# Fitting a minibinder to a SpoU-type methyltransferase

A tryptophan on one of the target's helices is the landmark of this site, with isoleucines nearby and polar and charged residues around them. The target is a tRNA/rRNA methyltransferase SpoU type domain-containing protein from Bacteria candidate phyla, possibly shown here as a single domain.

Target sequence: MHSLHFVAVNIRSAHNVGSLFRTADALGVAKIWLTGYTPTPEHAQVKKTALGAETSVPWEHVTDPIECLERLRRDGVRLVALEKADRSTDLADYVPVFPIALVLGNEVDGLTTMQIARCDEVVSIRQHGKKESLNVTIAAAIAAWGILNR

Starting minibinder, 68 residues: LEEEIEEVGRILQDVYEKHAEYIRERYPDPGEAARRIRELRRSMDRPFGFLAELLEDLDEYERRRRRQ

Computed backbone of the complex, before any changes:
């Protein structure tokens, strides 16, 4: 029962959403939740970037991100925010407890404090080289690998 | 671009090393620990290749967007 979902919270770029689908297909993420104003595969640019992965990976749109998180929690899914925060655990040290939904924030602001507060755990990726933030799809792929192969 | 690929490689290596330490602590038998660590090492090859491709795609997309 090693189920991992992605929850995209207000991701702005259709290119990033398509890349997220390719990531999910490649790494075995079971479902993507597209929440808030995150573009869906009904958008042509998402389809172009996803390269068919949008037909392989189940997805669902939920208008209210908080409603999506609450629904998943009620279903027994552990909510894990991928974000730098005071209570974050480095991915390298994180021991997953499945099922998990990995919660991803938008490109500019990440997740809000309220969104992080709804999550059971917070995981971050430690960087040792240049200090630019990782693109959300790159971060999601690294985290998905680390979680799924622990 | 090469710097970003190298940083991703470094991140994956750090995660691998911590997981390998966890395996050695959990499985005192050296043969079993080695087998599990080898399997973990194999699990990195596809994700690293995919991440390098994704970084290349993102770099091309960003260059086109900036050129307008």
């Amino acid at each position: 029962m090693h189920s991992l979902h992605f929850v995209a919270v207000n991701i702005r770029s259709a290119h990033n959403v398509g890349s997220l689908f390719r990531t999910a297909d490649a790494l075995g993420v079971a479902k993507i939740w597209l929440t808030g104003y995150t573009p869906t595969p009904e958008h042509a640019q998402v389809k172009k970037t996803a390269l068919g992965a949008e037909t392989s990976v189940p997805w669902e749109h939920v208008t209210d991100p908080i409603e999506c998180l609450e629904r998943l929690r009620r279903d027994g899914v552990r909510l894990v925010a991928l974000e730098k925060a005071d209570r974050s655990t480095d991915l390298a040290d994180y021991v997953p407890v499945f099922p998990i939904a990995l919660v991803l924030g938008n490109e500019v602001d990440g997740l809000t404090t309220m969104q992080i507060a709804r999550c059971d755990e917070v995981v971050s990726i430690r960087q040792h080289g240049k200090k630019e933030s990782l693109n959300v799809t790159i971060a999601a792929a690294i985290a998905a690998w680390g979680i799924l192969n622990r | 671009l090469e710097e970003e690929i190298e940083e991703v490689g470094r991140i994956l290596q750090d995660v691998y090393e911590k997981h390998a330490e966890y395996i050695r602590e959990r499985y005192p038998d050296p043969g079993e620990a080695a087998r599990r660590i080898r399997e973990l090492r194999r699990s990195m090859d596809r994700p690293f290749g995919f991440l390098a491709e994704l970084l290349e795609d993102l770099d091309e997309y960003e260059r086109r967007r900036r050129r307008q």

None of these binders has been made or tested, so all structures and outcomes are computed predictions.

At the start, the binder's first helix runs past target I125, I142, W145 and R150, while its second stretches from target W145 across I138 to R22 and H15. Each variant mutates the current lead, the best binder design so far, and is compared with it.

## 1. Y to L at position 61

Is the binder predicted to attach better after this mutation?

Result: No, it is expected to attach less well, and the starting design remains the current lead. Binder Y61, late in the second helix, rests against target H15. Leucine keeps that contact, but binder L58 loses its own contact with H15, which may leave this end less well seated in this sequence.

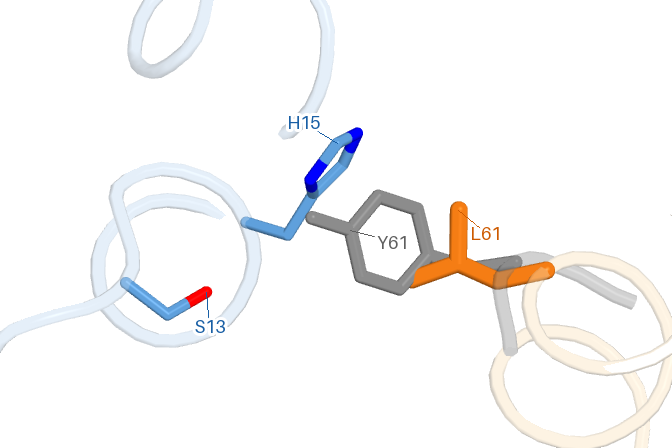
Y to L at position 61 near target S13 and H15, with the old side chain gray, the new one orange and target residues blue. Each close-up shows one of several predicted models, with close polar atoms joined by dashes; only those that persist from model to model count as bonds in the text.

## 2. F to H at position 50

Is this variant modelled as a poorer binder than the current lead?

Result: No, it is a better predicted binder and becomes the current lead. Binder F50, on the second helix, lies against target R22, T23 and A26. Histidine preserves those contacts and adds a hydrogen bond to T23. A ring with polar nitrogens probably suits this partly polar patch better than a purely hydrophobic one.

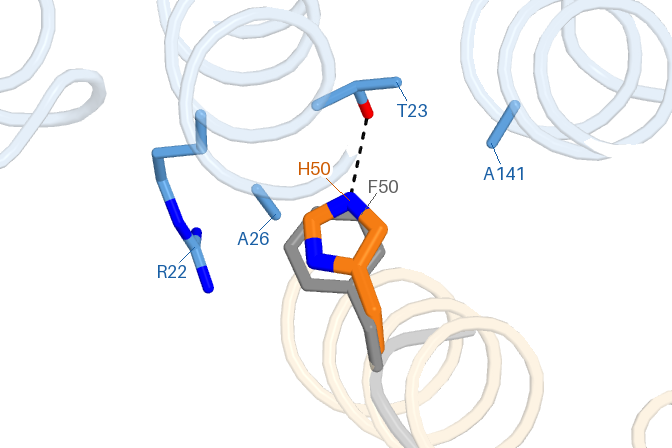
F to H at position 50, with target R22, T23, A26 and A141.

## 3. D to E at position 57

If this mutation were made, would predicted binding suffer?

Result: No, it is expected to hold steady, and the current lead keeps D57. Either acid reaches from the second helix to form a salt bridge with target R22. The longer glutamate finds no new partner here, and binder H50 loses touch with target A26 at no evident cost.

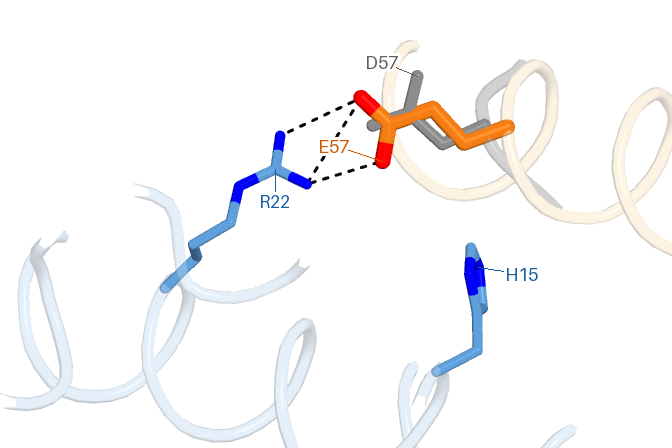
D to E at position 57, with target H15 and R22.

## 4. H to N at position 19

Before this mutation goes on an order sheet, is it expected to hurt binding?

Result: Yes, predicted binding suffers greatly, so H19 stays. This first-helix histidine sits against target G146 and R150 and hydrogen-bonds to R150. Asparagine retains the interactions with R150 but loses G146. The ring may fill space beside the glycine that a smaller amide cannot.

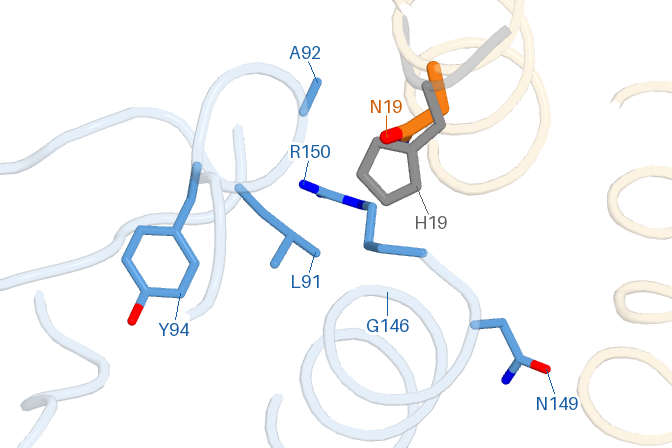
H to N at position 19, with target residues including G146, N149 and R150.

## 5. L to R at position 40 and L to E at position 51

Is this variant a stronger predicted binder?

Result: No, it is modelled as far weaker and is set aside. In the current lead's second helix, L40 touches target N149, and L51 nestles among target I138, A141 and I142. The variant cannot be placed reliably on the target. Burying a charge in that hydrophobic patch is a plausible cause, though the mutations' effects are not separated.

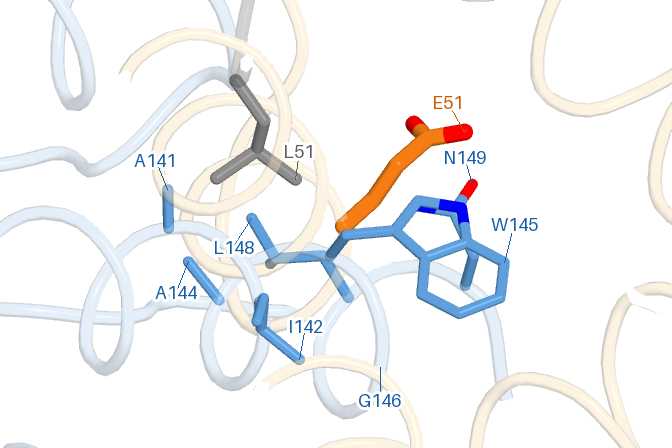
L to E at position 51, laid onto the earlier design's pose, with target residues including A141, I142 and W145.

## 6. E to H at position 7

True or false: relative to the current lead, this mutation is predicted to favor binding.

Result: False; computed binding is essentially unaffected, and E7 stays. This first-helix glutamate contacts target Q127 and H128 and hydrogen-bonds to the H128 backbone. Histidine touches Q127 and bonds to it instead, while binder V8 loses contact with target I142. Exchanging polar partners on this loop appears to be an even trade.

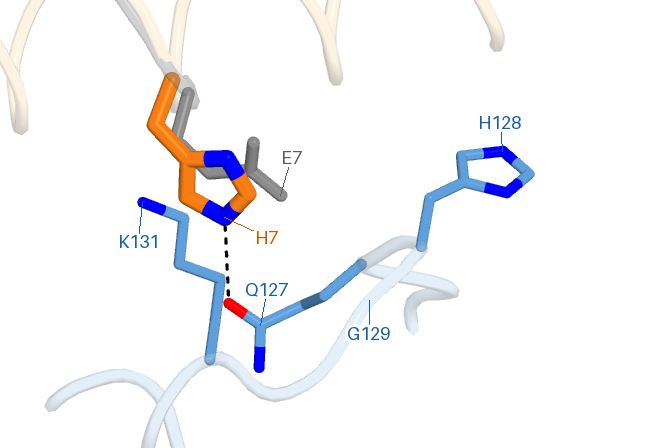
E to H at position 7, with target Q127, H128, G129 and K131.

## 7. R to M at position 10 and D to Y at position 57

After these mutations, is the binder expected to attach better?

Result: No, predicted attachment is far poorer, and neither mutation is kept. Binder R10, on the first helix, only grazes target H128, whereas binder D57 pairs with target R22. No dependable bound arrangement emerges for the variant. Losing the salt bridge seems the likelier problem, but the methionine may contribute.

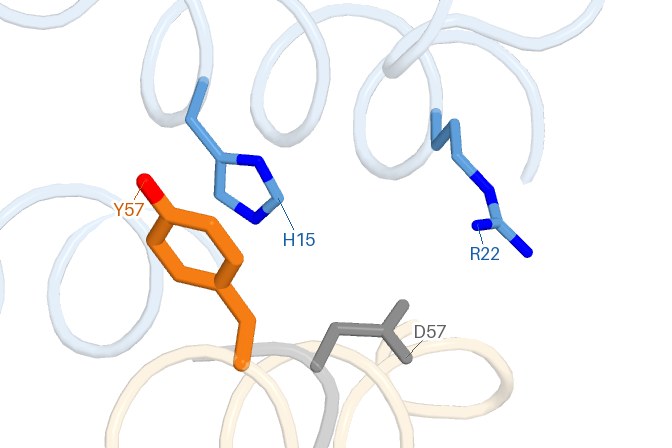
D to Y at position 57, with target H15 and R22.

## 8. L to F at position 58

Is this variant a poorer predicted binder than the current lead?

Result: Yes, it is modelled as poorer, so L58 remains. From the second helix, this leucine fits against target N135 and I138. Phenylalanine merely brushes target H15, N16 and N135, and binder E7 loses contact with target Q127. The rigid ring apparently cannot settle where the branched side chain does.

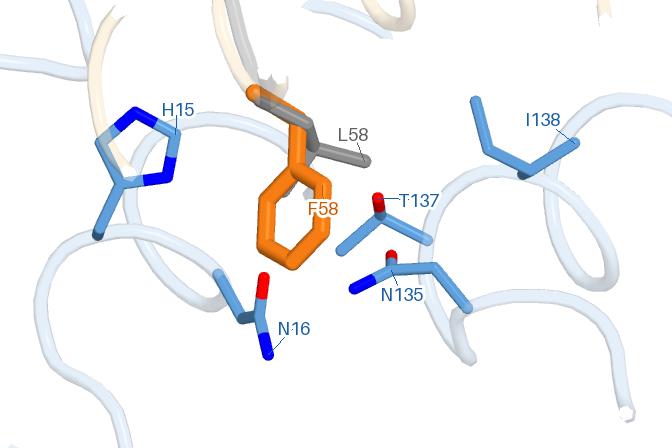
L to F at position 58, with target H15, N16, N135, T137 and I138.

## 9. D to E at position 57 and Y to L at position 61

If these mutations were made together, would predicted binding suffer?

Result: No, it is expected to improve, and both join H50 in the current lead. Binder E57 keeps the salt bridge to target R22 and now also touches and hydrogen-bonds to target H15. Binder L61 meets H15 as tyrosine does, while binder H50 loses target A26.

Alone, E57 is neutral, and L61 is unfavorable in the starting design. The positions lie about a helical turn apart, so the smaller leucine may give glutamate room to reach H15.

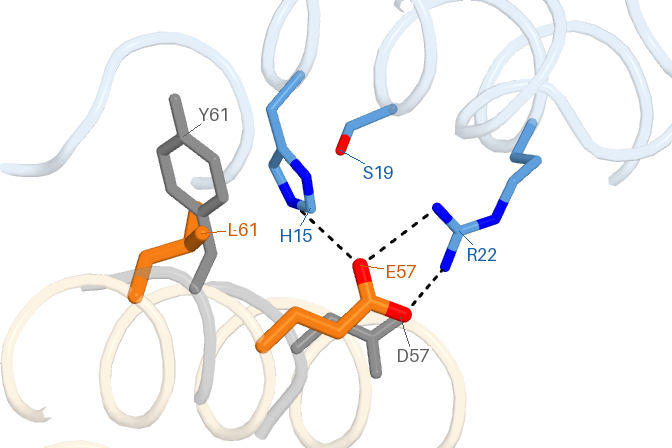
D to E at position 57 and Y to L at position 61, with target H15, S19 and R22.

## 10. L to G at position 55

Should someone ordering this variant expect the mutation to hurt binding?

Result: Yes, predicted binding suffers badly, and the current lead stands. Binder L55 leans on target I138, and with glycine the complex becomes uncertain. Glycine removes the hydrophobic side chain and tends to destabilize helices, so the second helix may lose both grip and shape.

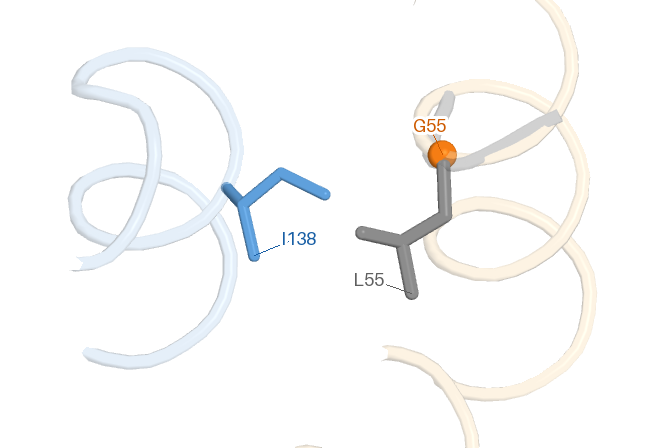
L to G at position 55, with target I138.

## 11. S to Y at position 43

Is this variant computed to be a stronger binder?

Result: No, it is a much weaker predicted binder and is dropped. Binder S43, on the second helix, hydrogen-bonds to target W145 through backbone and side chain. Tyrosine trades that for contact with target N149. Binder L12 also loses target I142, and binder P47 loses target L27, suggesting that the bulky ring disturbs the surrounding fit.

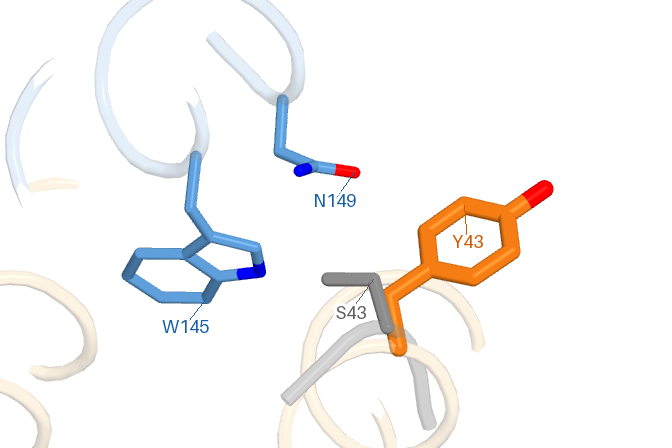
S to Y at position 43, with target W145 and N149.

## 12. L to R at position 51

True or false: this mutation would favor predicted binding.

Result: False; it strongly disfavors modelled binding, so L51 stays. The leucine contacts target I138, A141 and I142, whereas the arginine variant has no trustworthy placement. Variants with either charge here have now fared badly, this time without a second mutation, which suggests that the patch needs a nonpolar partner.

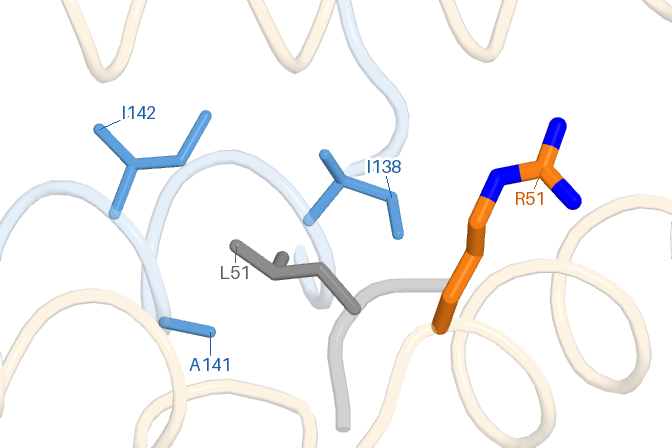
L to R at position 51, laid onto the earlier design's pose, with target I138, A141 and I142.

## 13. L to W at position 12 and L to K at position 55

Do these mutations make the modelled binder attach better?

Result: No, it is predicted to attach far less well, and both leucines stay. Binder L12, on the first helix, lies against target I142 and W145, and binder L55 against target I138. How the variant would sit is unresolved. Tryptophan may crowd the interface, and lysine may bring charge to a hydrophobic surface, but neither can be singled out.

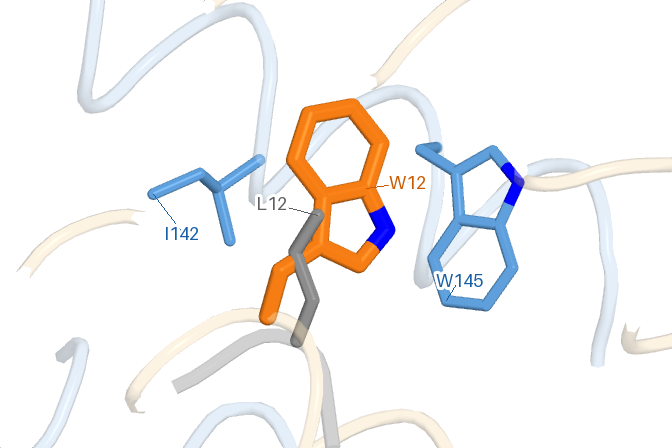
L to W at position 12, with target I142 and W145.

## 14. E to A at position 57

Is this variant expected to be a poorer binder than the current lead?

Result: Yes, a far poorer one by prediction, so E57 is retained. Alanine can supply neither the salt bridge to target R22 nor the hydrogen bond to target H15, and the variant finds no convincing position on the target. With aspartate tolerated and the tyrosine-containing variant faring badly, negative charge seems to be what matters here.

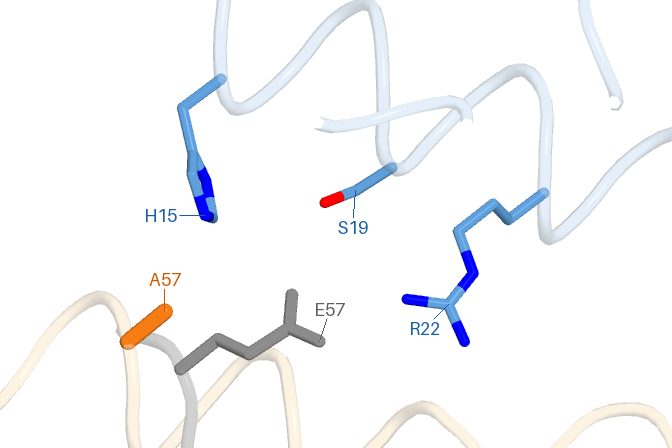
E to A at position 57, with target H15, S19 and R22.

## 15. E to L at position 7

Before anyone orders it, is this mutation predicted to hurt binding?

Result: No, its computed effect is essentially neutral, and the current lead is unchanged. Here binder E7 touches target H128 and K131 and hydrogen-bonds to the H128 backbone. Leucine rests on target K130 instead. As with histidine, the loop seems to offer alternative contacts of similar worth.

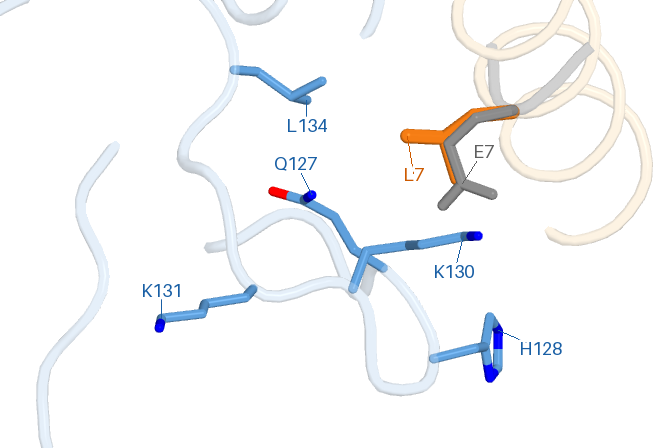
E to L at position 7, with target Q127, H128, K130, K131 and L134.

## 16. P to A at position 47

True or false: compared with the current lead, this mutation is expected to favor binding.

Result: True; predicted binding improves, and this variant becomes the current lead. Binder P47 touches target L27 and W145, while alanine keeps only W145. Binder L40 gains contact with W145, and binder S43 loses its backbone hydrogen bond to W145 but gains a bond to target N149. Proline strains helices, so replacing it may let the second helix settle more comfortably around the tryptophan.

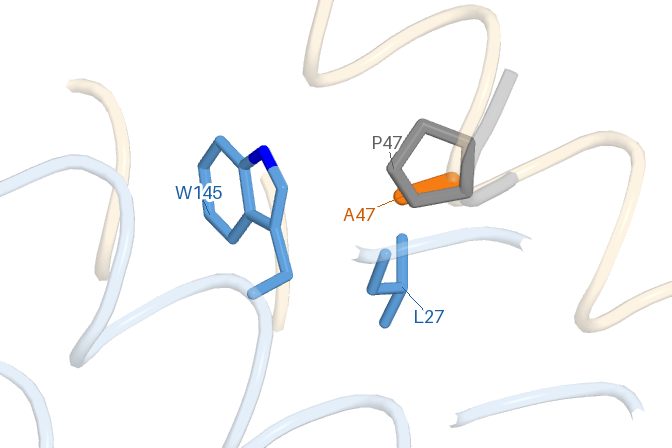
P to A at position 47, with target L27 and W145.

## Which design comes out best?

Variant 16 does, with a confidently modelled interface and far better predicted binding than the start. It carries P to A at position 47, F to H at position 50, D to E at position 57 and Y to L at position 61.

Final sequence: LEEEIEEVGRILQDVYEKHAEYIRERYPDPGEAARRIRELRRSMDRAFGHLAELLEELDELERRRRRQ

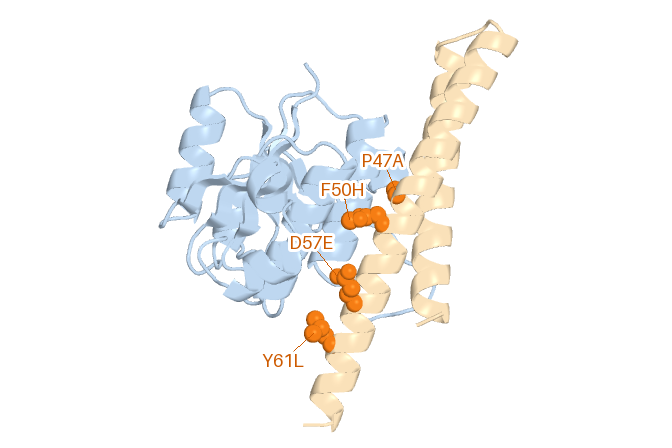
The final complex, with the target pale blue, the binder pale orange and side chains that differ from the start as orange spheres.

## What does this target want from a binder?

The predictions favor a hydrophobic center over target I138, A141, I142 and W145, carried by binder leucines 51, 55 and 58, probably with help from L12. Beside target W145, they prefer serine to tyrosine at binder position 43 and alanine to proline at 47.

Around that center, they favor binder H19 against target G146 and R150, binder H50 bonded to target T23, and an acid at binder position 57 facing target R22, best as glutamate paired with binder L61. Binder position 7 accepts glutamate, histidine or leucine about equally.

On the binder, the predictions argue against charge at 51, glycine at 55, a bulky ring at 43 or 58, shrinking H19 to asparagine, and giving up the acid at 57.